Side-chain substitutions in a minibinder against a bacterial HPt domain-containing protein

The target was a bacterial HPt domain-containing protein.

Target sequence: MRSENSPRGDASSASGAGEQEQGQSAAARVWAQYRGMIFERLAAVETAATTMREASLTQEVRQEGVLEAHRLAGSLGMLGLQEGTRLAREIEHLLKEEPPASPDAPHRVAELAAALRVELEKGPA

Starting binder sequence: EEEEEEDEEEERERARLRAFIRRHYRPRARRSPIARRLLFRFERAPDEQLERALAEAVIFMLNHP

No binding measurements entered this account; every structure and outcome was a prediction.

The first mutant changed phenylalanine 20 to serine in the binder's first helix, where the ring had rested on target Gly77. This variant was predicted to be a far better binder than the starting design and became the current lead. Ser20 formed a hydrogen bond to the Gly77 backbone, and binder His24 settled against the same glycine. Glycine leaves its main chain accessible, which probably suited a small polar neighbor better than a bulky ring.

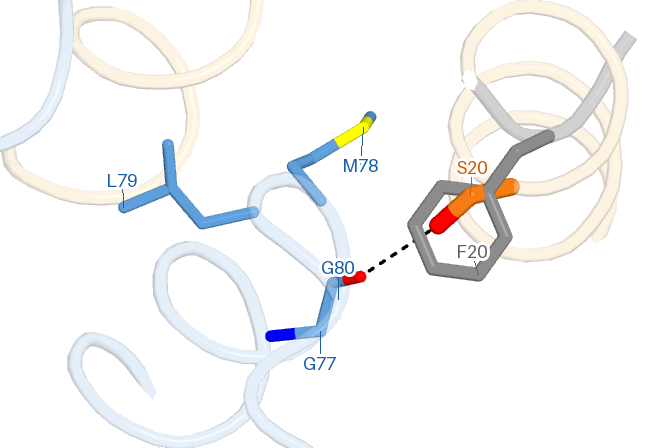
Phenylalanine 20 (gray) to serine (orange), with target Gly77, Met78, Leu79 and Gly80 in blue. In every panel, a dashed line is a polar contact in that particular model; the description keeps to bonds found in a majority of the models.

In the binder's third helix, Leu62 touched target Tyr34, Met37, Ile38 and Ser75, and its backbone was hydrogen-bonded to Arg41. When leucine 62 to isoleucine was introduced, the predicted complex was much weaker than that of the current lead. The mutant could not be placed reliably on the target. Isoleucine has the same volume but branches nearer the backbone, so shape probably mattered here.

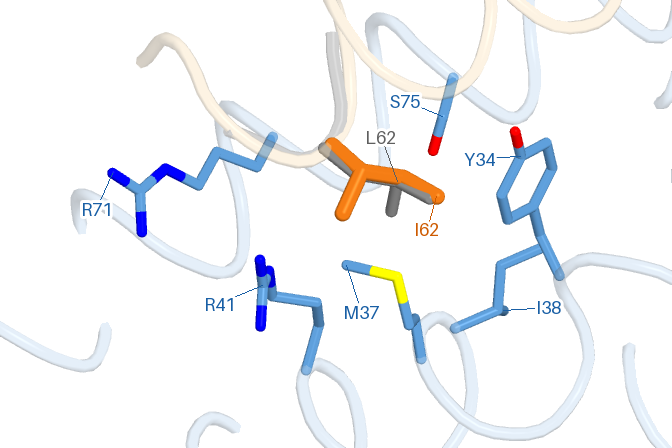
Leucine 62 to isoleucine, overlaid on the earlier pose, near target Met37, Ile38 and Ser75.

Changing leucine 54 to serine altered a third-helix residue that lay against target Ala27, Val30 and Met78. In the model, this yielded a far looser binder than the current lead. No dependable arrangement of the complex emerged, but a short polar side chain would presumably have left this hydrophobic patch poorly covered.

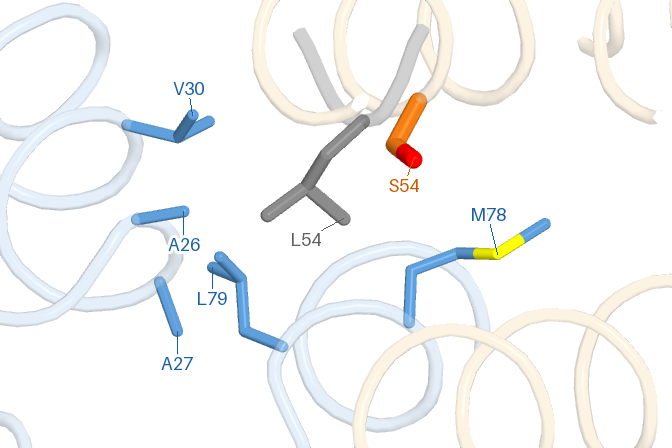
Leucine 54 to serine, overlaid on the earlier pose, near target Ala27, Val30 and Met78.

One helical turn away, binder Glu51 contacted target Ala26 and Arg29 and formed a salt bridge with the arginine. In the mutant carrying glutamate 51 to tryptophan, predicted binding was greatly diminished. The binder's position became uncertain. Loss of the charge pair was a plausible cause, although the added bulk could also have contributed.

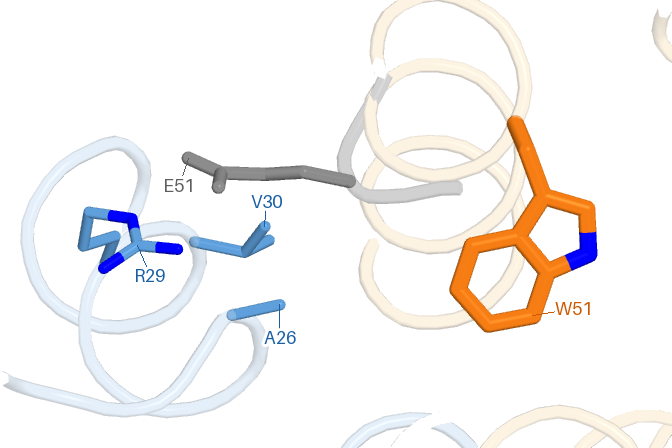
Glutamate 51 to tryptophan, overlaid on the earlier pose, near target Ala26, Arg29 and Val30.

The next substitution was leucine 62 to tryptophan, at the site lined by target Tyr34, Met37, Ile38 and Ser75. Its computed effect was a much looser hold on the target. The model gave no trustworthy contacts to inspect, but the indole was probably too large for a space that accommodated leucine.

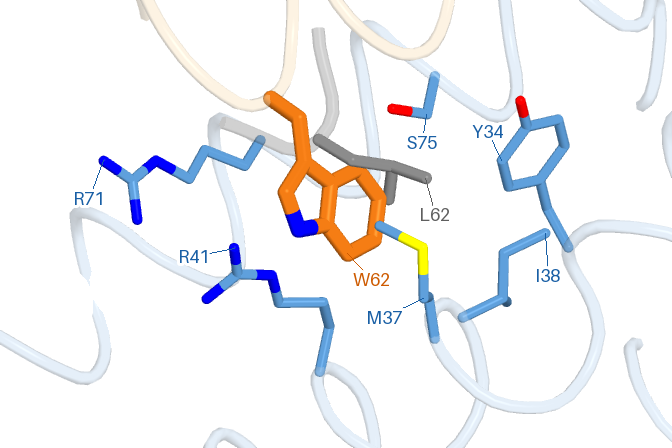
Leucine 62 to tryptophan, among target Tyr34, Met37, Ile38 and Ser75.

Tyr25, in the binder's first helix, leaned on target Met78. Evaluation of tyrosine 25 to arginine predicted far poorer binding than for the current lead, and no convincing binding mode was found. Methionine packs well against aromatic rings, and a flexible, charged side chain was likely a poor replacement.

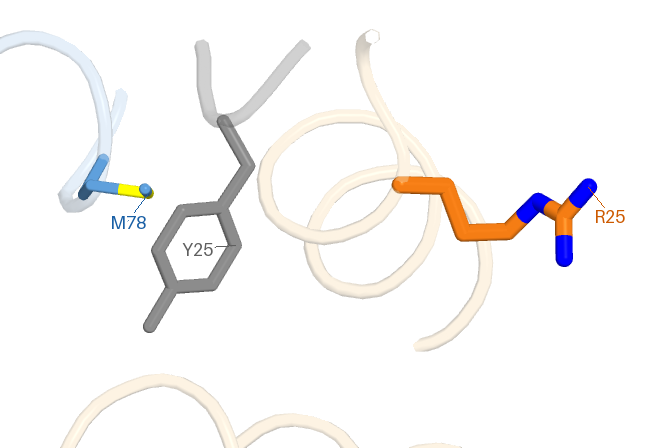
Tyrosine 25 to arginine, overlaid on the earlier pose, beside target Met78.

Another mutant changed leucine 54 to tryptophan, where the leucine met target Ala27, Val30 and Met78. In the prediction it looked like a better binder, and it became the current lead, with Ser20 retained. Trp54 kept those partners and reached Ala26, while binder Val58 gained contact with target Met78. The hydrogen bonds from binder Ser20 to target Gly77 and from binder Arg28 to target His70 disappeared, as did the contact of binder Ile21 with Met78. Broader hydrophobic coverage apparently outweighed these losses.

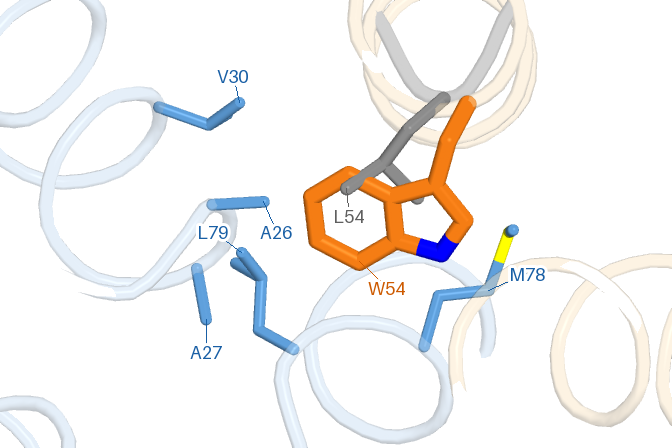
Leucine 54 to tryptophan, with the old binder overlaid on the new pose, near target Ala26, Ala27, Val30 and Met78.

Met61, in the binder's third helix, stretched across target Gly74, Ser75 and Met78. With methionine 61 to alanine, the modelled complex was far weaker than that of the current lead. Ala61 reached only Ser75, binder Ala57 lost touch with Met78, and binder His24 exchanged target Gly77 for Gly74. A lone methyl group probably left a gap in the interface.

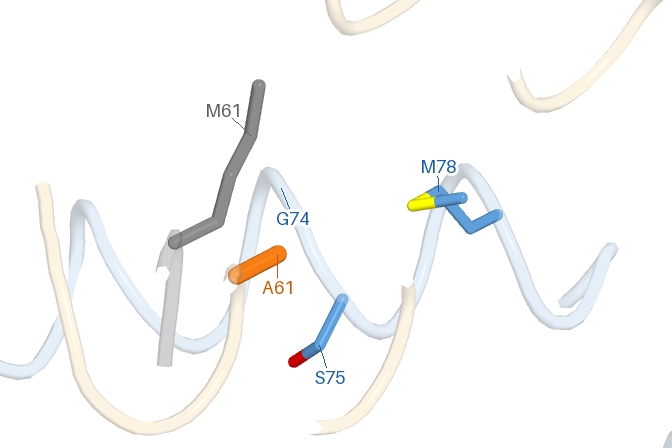
Methionine 61 to alanine, opposite target Gly74, Ser75 and Met78.

Changing alanine 55 to leucine enlarged a third-helix residue that only grazed target Val30. The substitution was predicted to yield a much looser binder. The complex had no well-defined geometry, so the cause was uncertain, but there may have been too little room for the larger side chain.

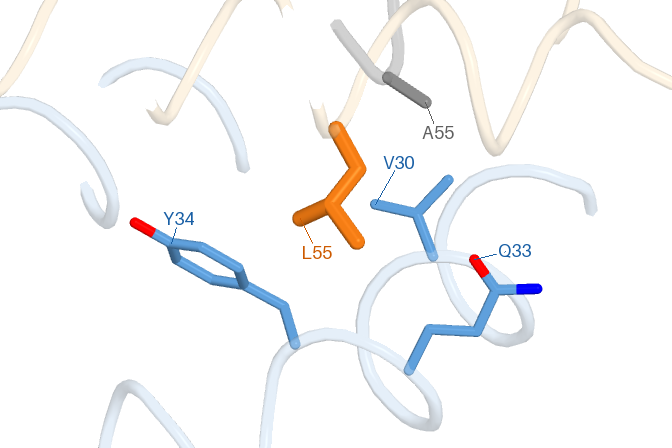
Alanine 55 to leucine, near target Val30, Gln33 and Tyr34.

In the current lead, Leu62 nestled among target Met37, Ile38 and Ser75. For the mutant with leucine 62 to valine, computed binding was sharply diminished, and the binder had no reliable placement. With a smaller residue, an isomer and a larger residue all disfavored, the site seemed to require leucine's particular shape as well as its hydrophobicity.

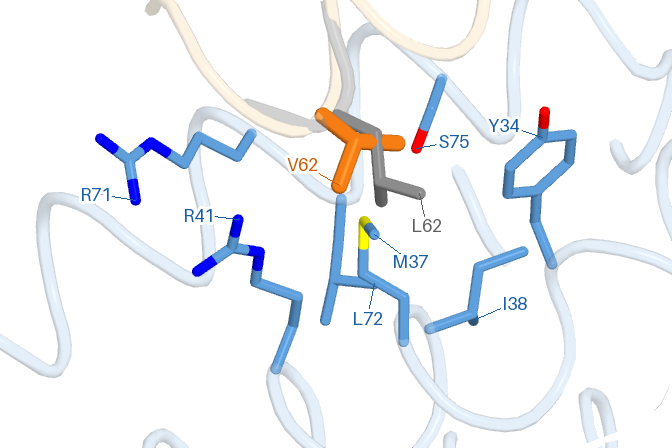
Leucine 62 to valine, among target Met37, Ile38, Arg41 and Ser75.

The next substitution was valine 58 to isoleucine, at a third-helix position touching target Val30, Met78 and Leu79. The predicted hold was neither tighter nor looser, and the current lead kept valine. Ile58 added a contact with target Ser75, and binder Glu51 packed against target Arg29. The site seemed to have room for an extra carbon without profiting from it.

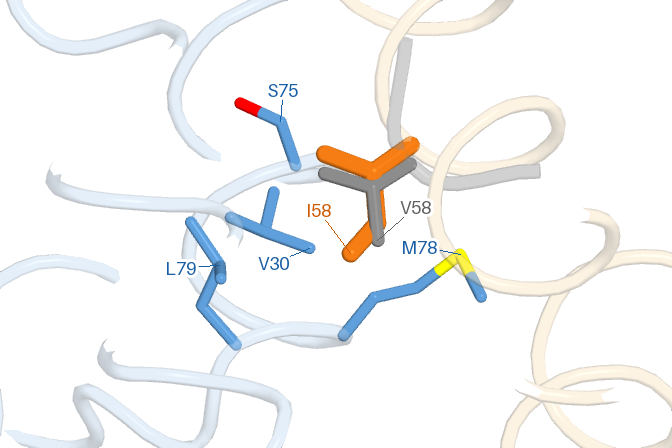
Valine 58 to isoleucine, with target Val30, Ser75, Met78 and Leu79.

Leu17, in the binder's first helix, rested against target Ala26. Modelling leucine 17 to threonine suggested much poorer binding. Thr17 made no persistent contact with the target. It was probably too short to reach Ala26, and threonine's lower preference for helices may have added to the cost.

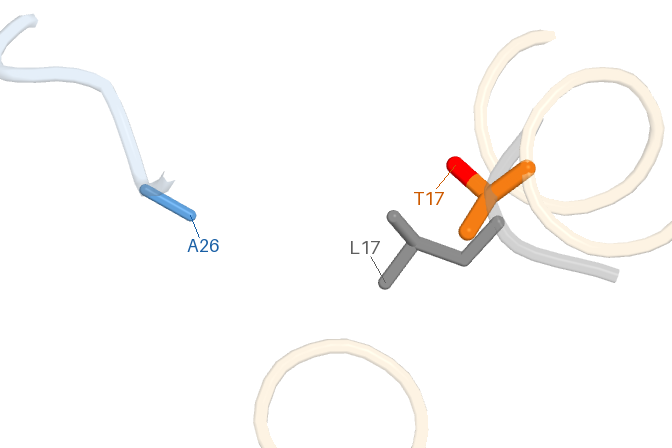
Leucine 17 to threonine, near target Ala26.

Further along that helix, histidine 24 to tyrosine replaced a ring lying over target Gly77 and Met78. The variant was predicted to be a better binder and became the current lead, keeping Ser20 and Trp54. Tyr24 covered the same residues, and hydrogen bonds appeared from binder Glu13 and Ser20 to the backbones of target Ala26 and Met78, respectively, and from binder Arg28 to target His70. Binder Val58 parted from target Val30, and binder Met61 from Met78. The larger ring may have seated the first helix more favorably for polar contacts.

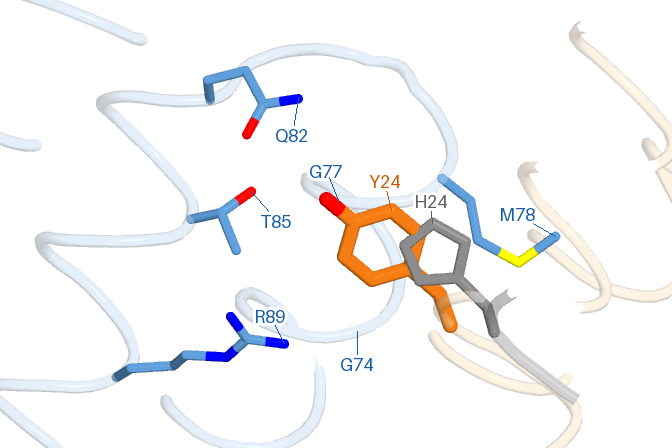
Histidine 24 to tyrosine, with target Gly77, Met78, Gln82 and Arg89.

Binder Trp54 now spanned target Ala26, Ala27, Val30, Met78 and Leu79. When the reversion of tryptophan 54 to leucine was introduced, the predicted complex was far weaker. Leucine reached neither Ala26 nor Leu79, and new contacts of binder Glu51 with target Arg29, and of binder Ala55 and Val58 with Val30, did not compensate. This supported the inference that the breadth of the indole mattered.

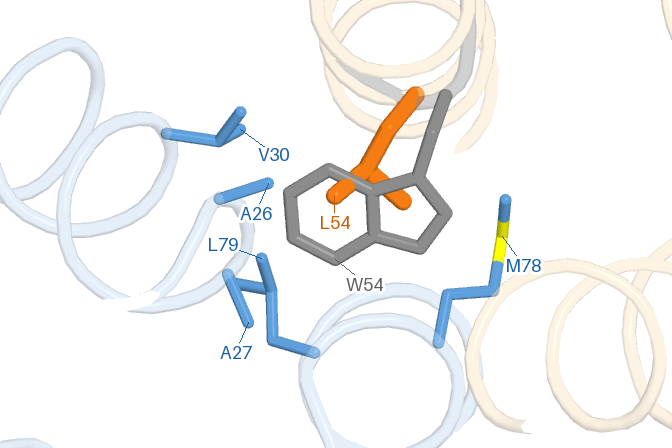
Tryptophan 54 to leucine, with the old binder overlaid on the new pose, near target Ala26, Val30, Met78 and Leu79.

Changing serine 20 to asparagine altered the residue hydrogen-bonded to the backbone of target Met78. This yielded a binder predicted to be looser than the current lead. Asn20 kept the bond and, along with binder Met61, gained packing against Met78, but binder Glu13 lost its bond to target Ala26. As with the original phenylalanine, a side chain larger than serine may have hindered the seating of the helix.

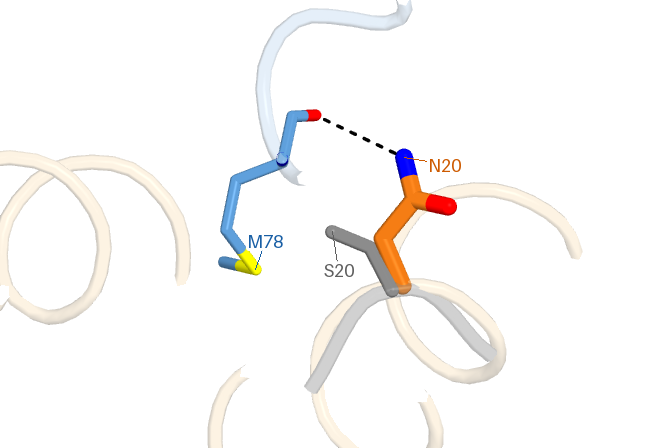
Serine 20 to asparagine, beside target Met78.

Methionine 61 to alanine was then tested in the binder carrying Tyr24, where the methionine touched target Gly74 and Ser75. Predicted binding was again greatly diminished. Ala61 retained only Ser75, binder Tyr24 left target Gly77, and binder Ser20 and Arg28 lost their hydrogen bonds to the target. The methionine thus appeared to support contacts made by the first helix too.

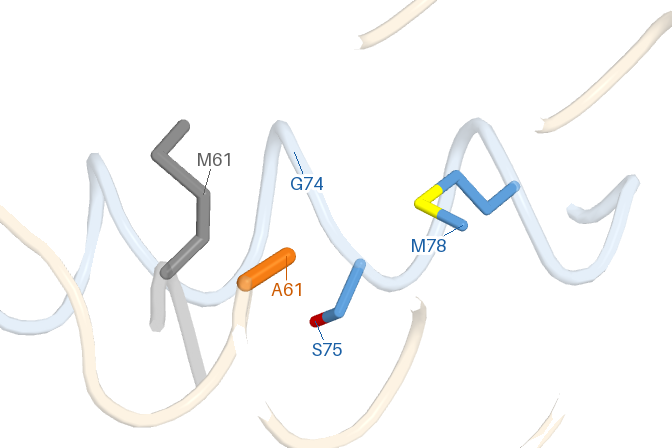
Methionine 61 to alanine, with target Gly74, Ser75 and Met78.

The next substitution, methionine 61 to valine, involved the same contacts with target Gly74 and Ser75. Its expected effect was a far looser hold than that of the current lead. Val61 still touched both residues, so the contacts did not explain the result. Valine's shorter reach or lower helix propensity might have been responsible.

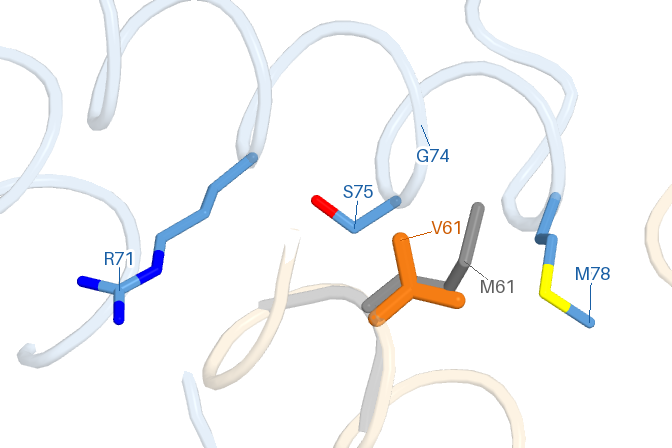
Methionine 61 to valine, near target Arg71, Gly74, Ser75 and Met78.

Binder Tyr25 by now only brushed target Met78. Modelling tyrosine 25 to phenylalanine suggested essentially unchanged binding, and the current lead kept tyrosine. Phe25 packed against Met78. Together with the arginine mutant, this implied that an uncharged ring suited the position and that the hydroxyl was dispensable.

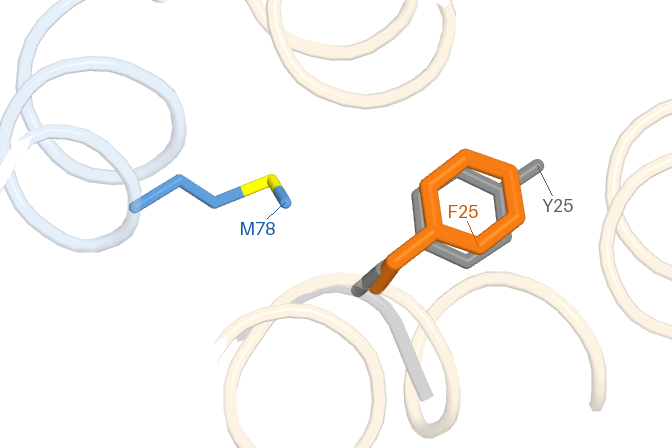
Tyrosine 25 to phenylalanine, beside target Met78.

Tyrosine 24 to phenylalanine removed the hydroxyl from the neighboring ring, which covered target Gly77 and Met78. In the prediction, this variant looked like a far worse binder than the current lead. Phe24 kept both contacts, but the binder shifted: its Val58 regained target Val30, and its Arg28 lost both packing and hydrogen bonding with target His70. The hydroxyl may have helped fix the binder's orientation, although no direct partner for it was identified.

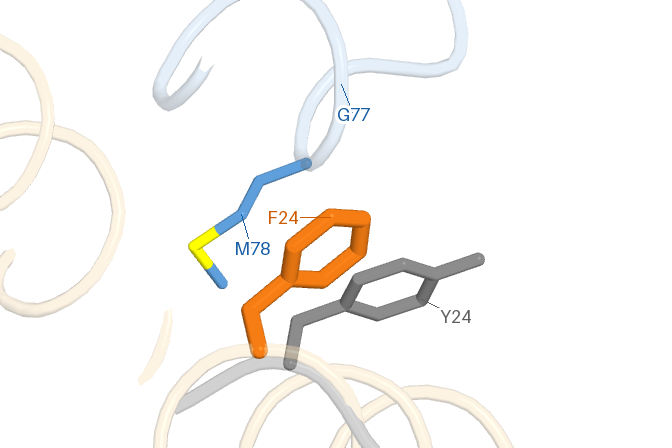
Tyrosine 24 to phenylalanine, with the old binder overlaid on the new pose, near target Gly77 and Met78.

The best design overall combined phenylalanine 20 to serine, histidine 24 to tyrosine and leucine 54 to tryptophan. It was predicted to bind far better than the starting design, and its interface was modelled with confidence.

Final binder sequence: EEEEEEDEEEERERARLRASIRRYYRPRARRSPIARRLLFRFERAPDEQLERAWAEAVIFMLNHP

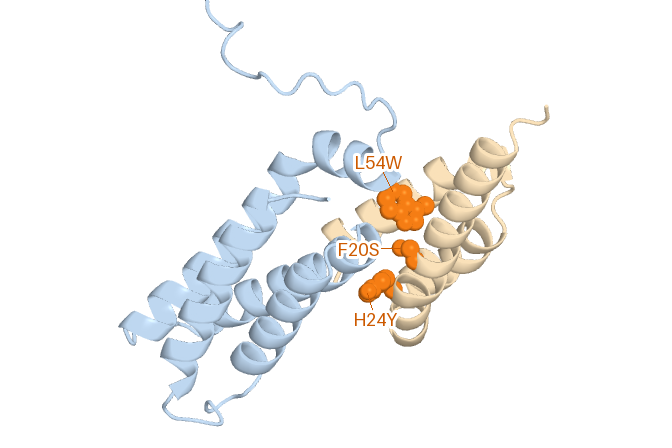
The final complex, with the target pale blue, the binder pale orange and the side chains that differ from the start as orange spheres.

On the binder's third helix, the predictions favored closely fitted hydrophobic side chains: broad Trp54 over target Ala26, Ala27, Val30, Met78 and Leu79; long Met61 across target Gly74 and Ser75; and Leu62 against target Met37, Ile38 and Ser75. Glu51 supplied a complementary charge for target Arg29, and position 58 accepted either valine or isoleucine. On the first helix, they favored Leu17 against target Ala26, small polar Ser20 beside the target backbone, Tyr24 with its hydroxyl over target Gly77 and Met78, and either tyrosine or phenylalanine at position 25.

The predictions argued against added bulk at binder positions 20 and 55, shorter side chains at 17, 54 and 61, reshaping Leu62, and placing phenylalanine at 24, arginine at 25 or tryptophan at 51. Extra contacts alone did not ensure tighter predicted binding, which seemed to depend on how well both helices sat on the target together.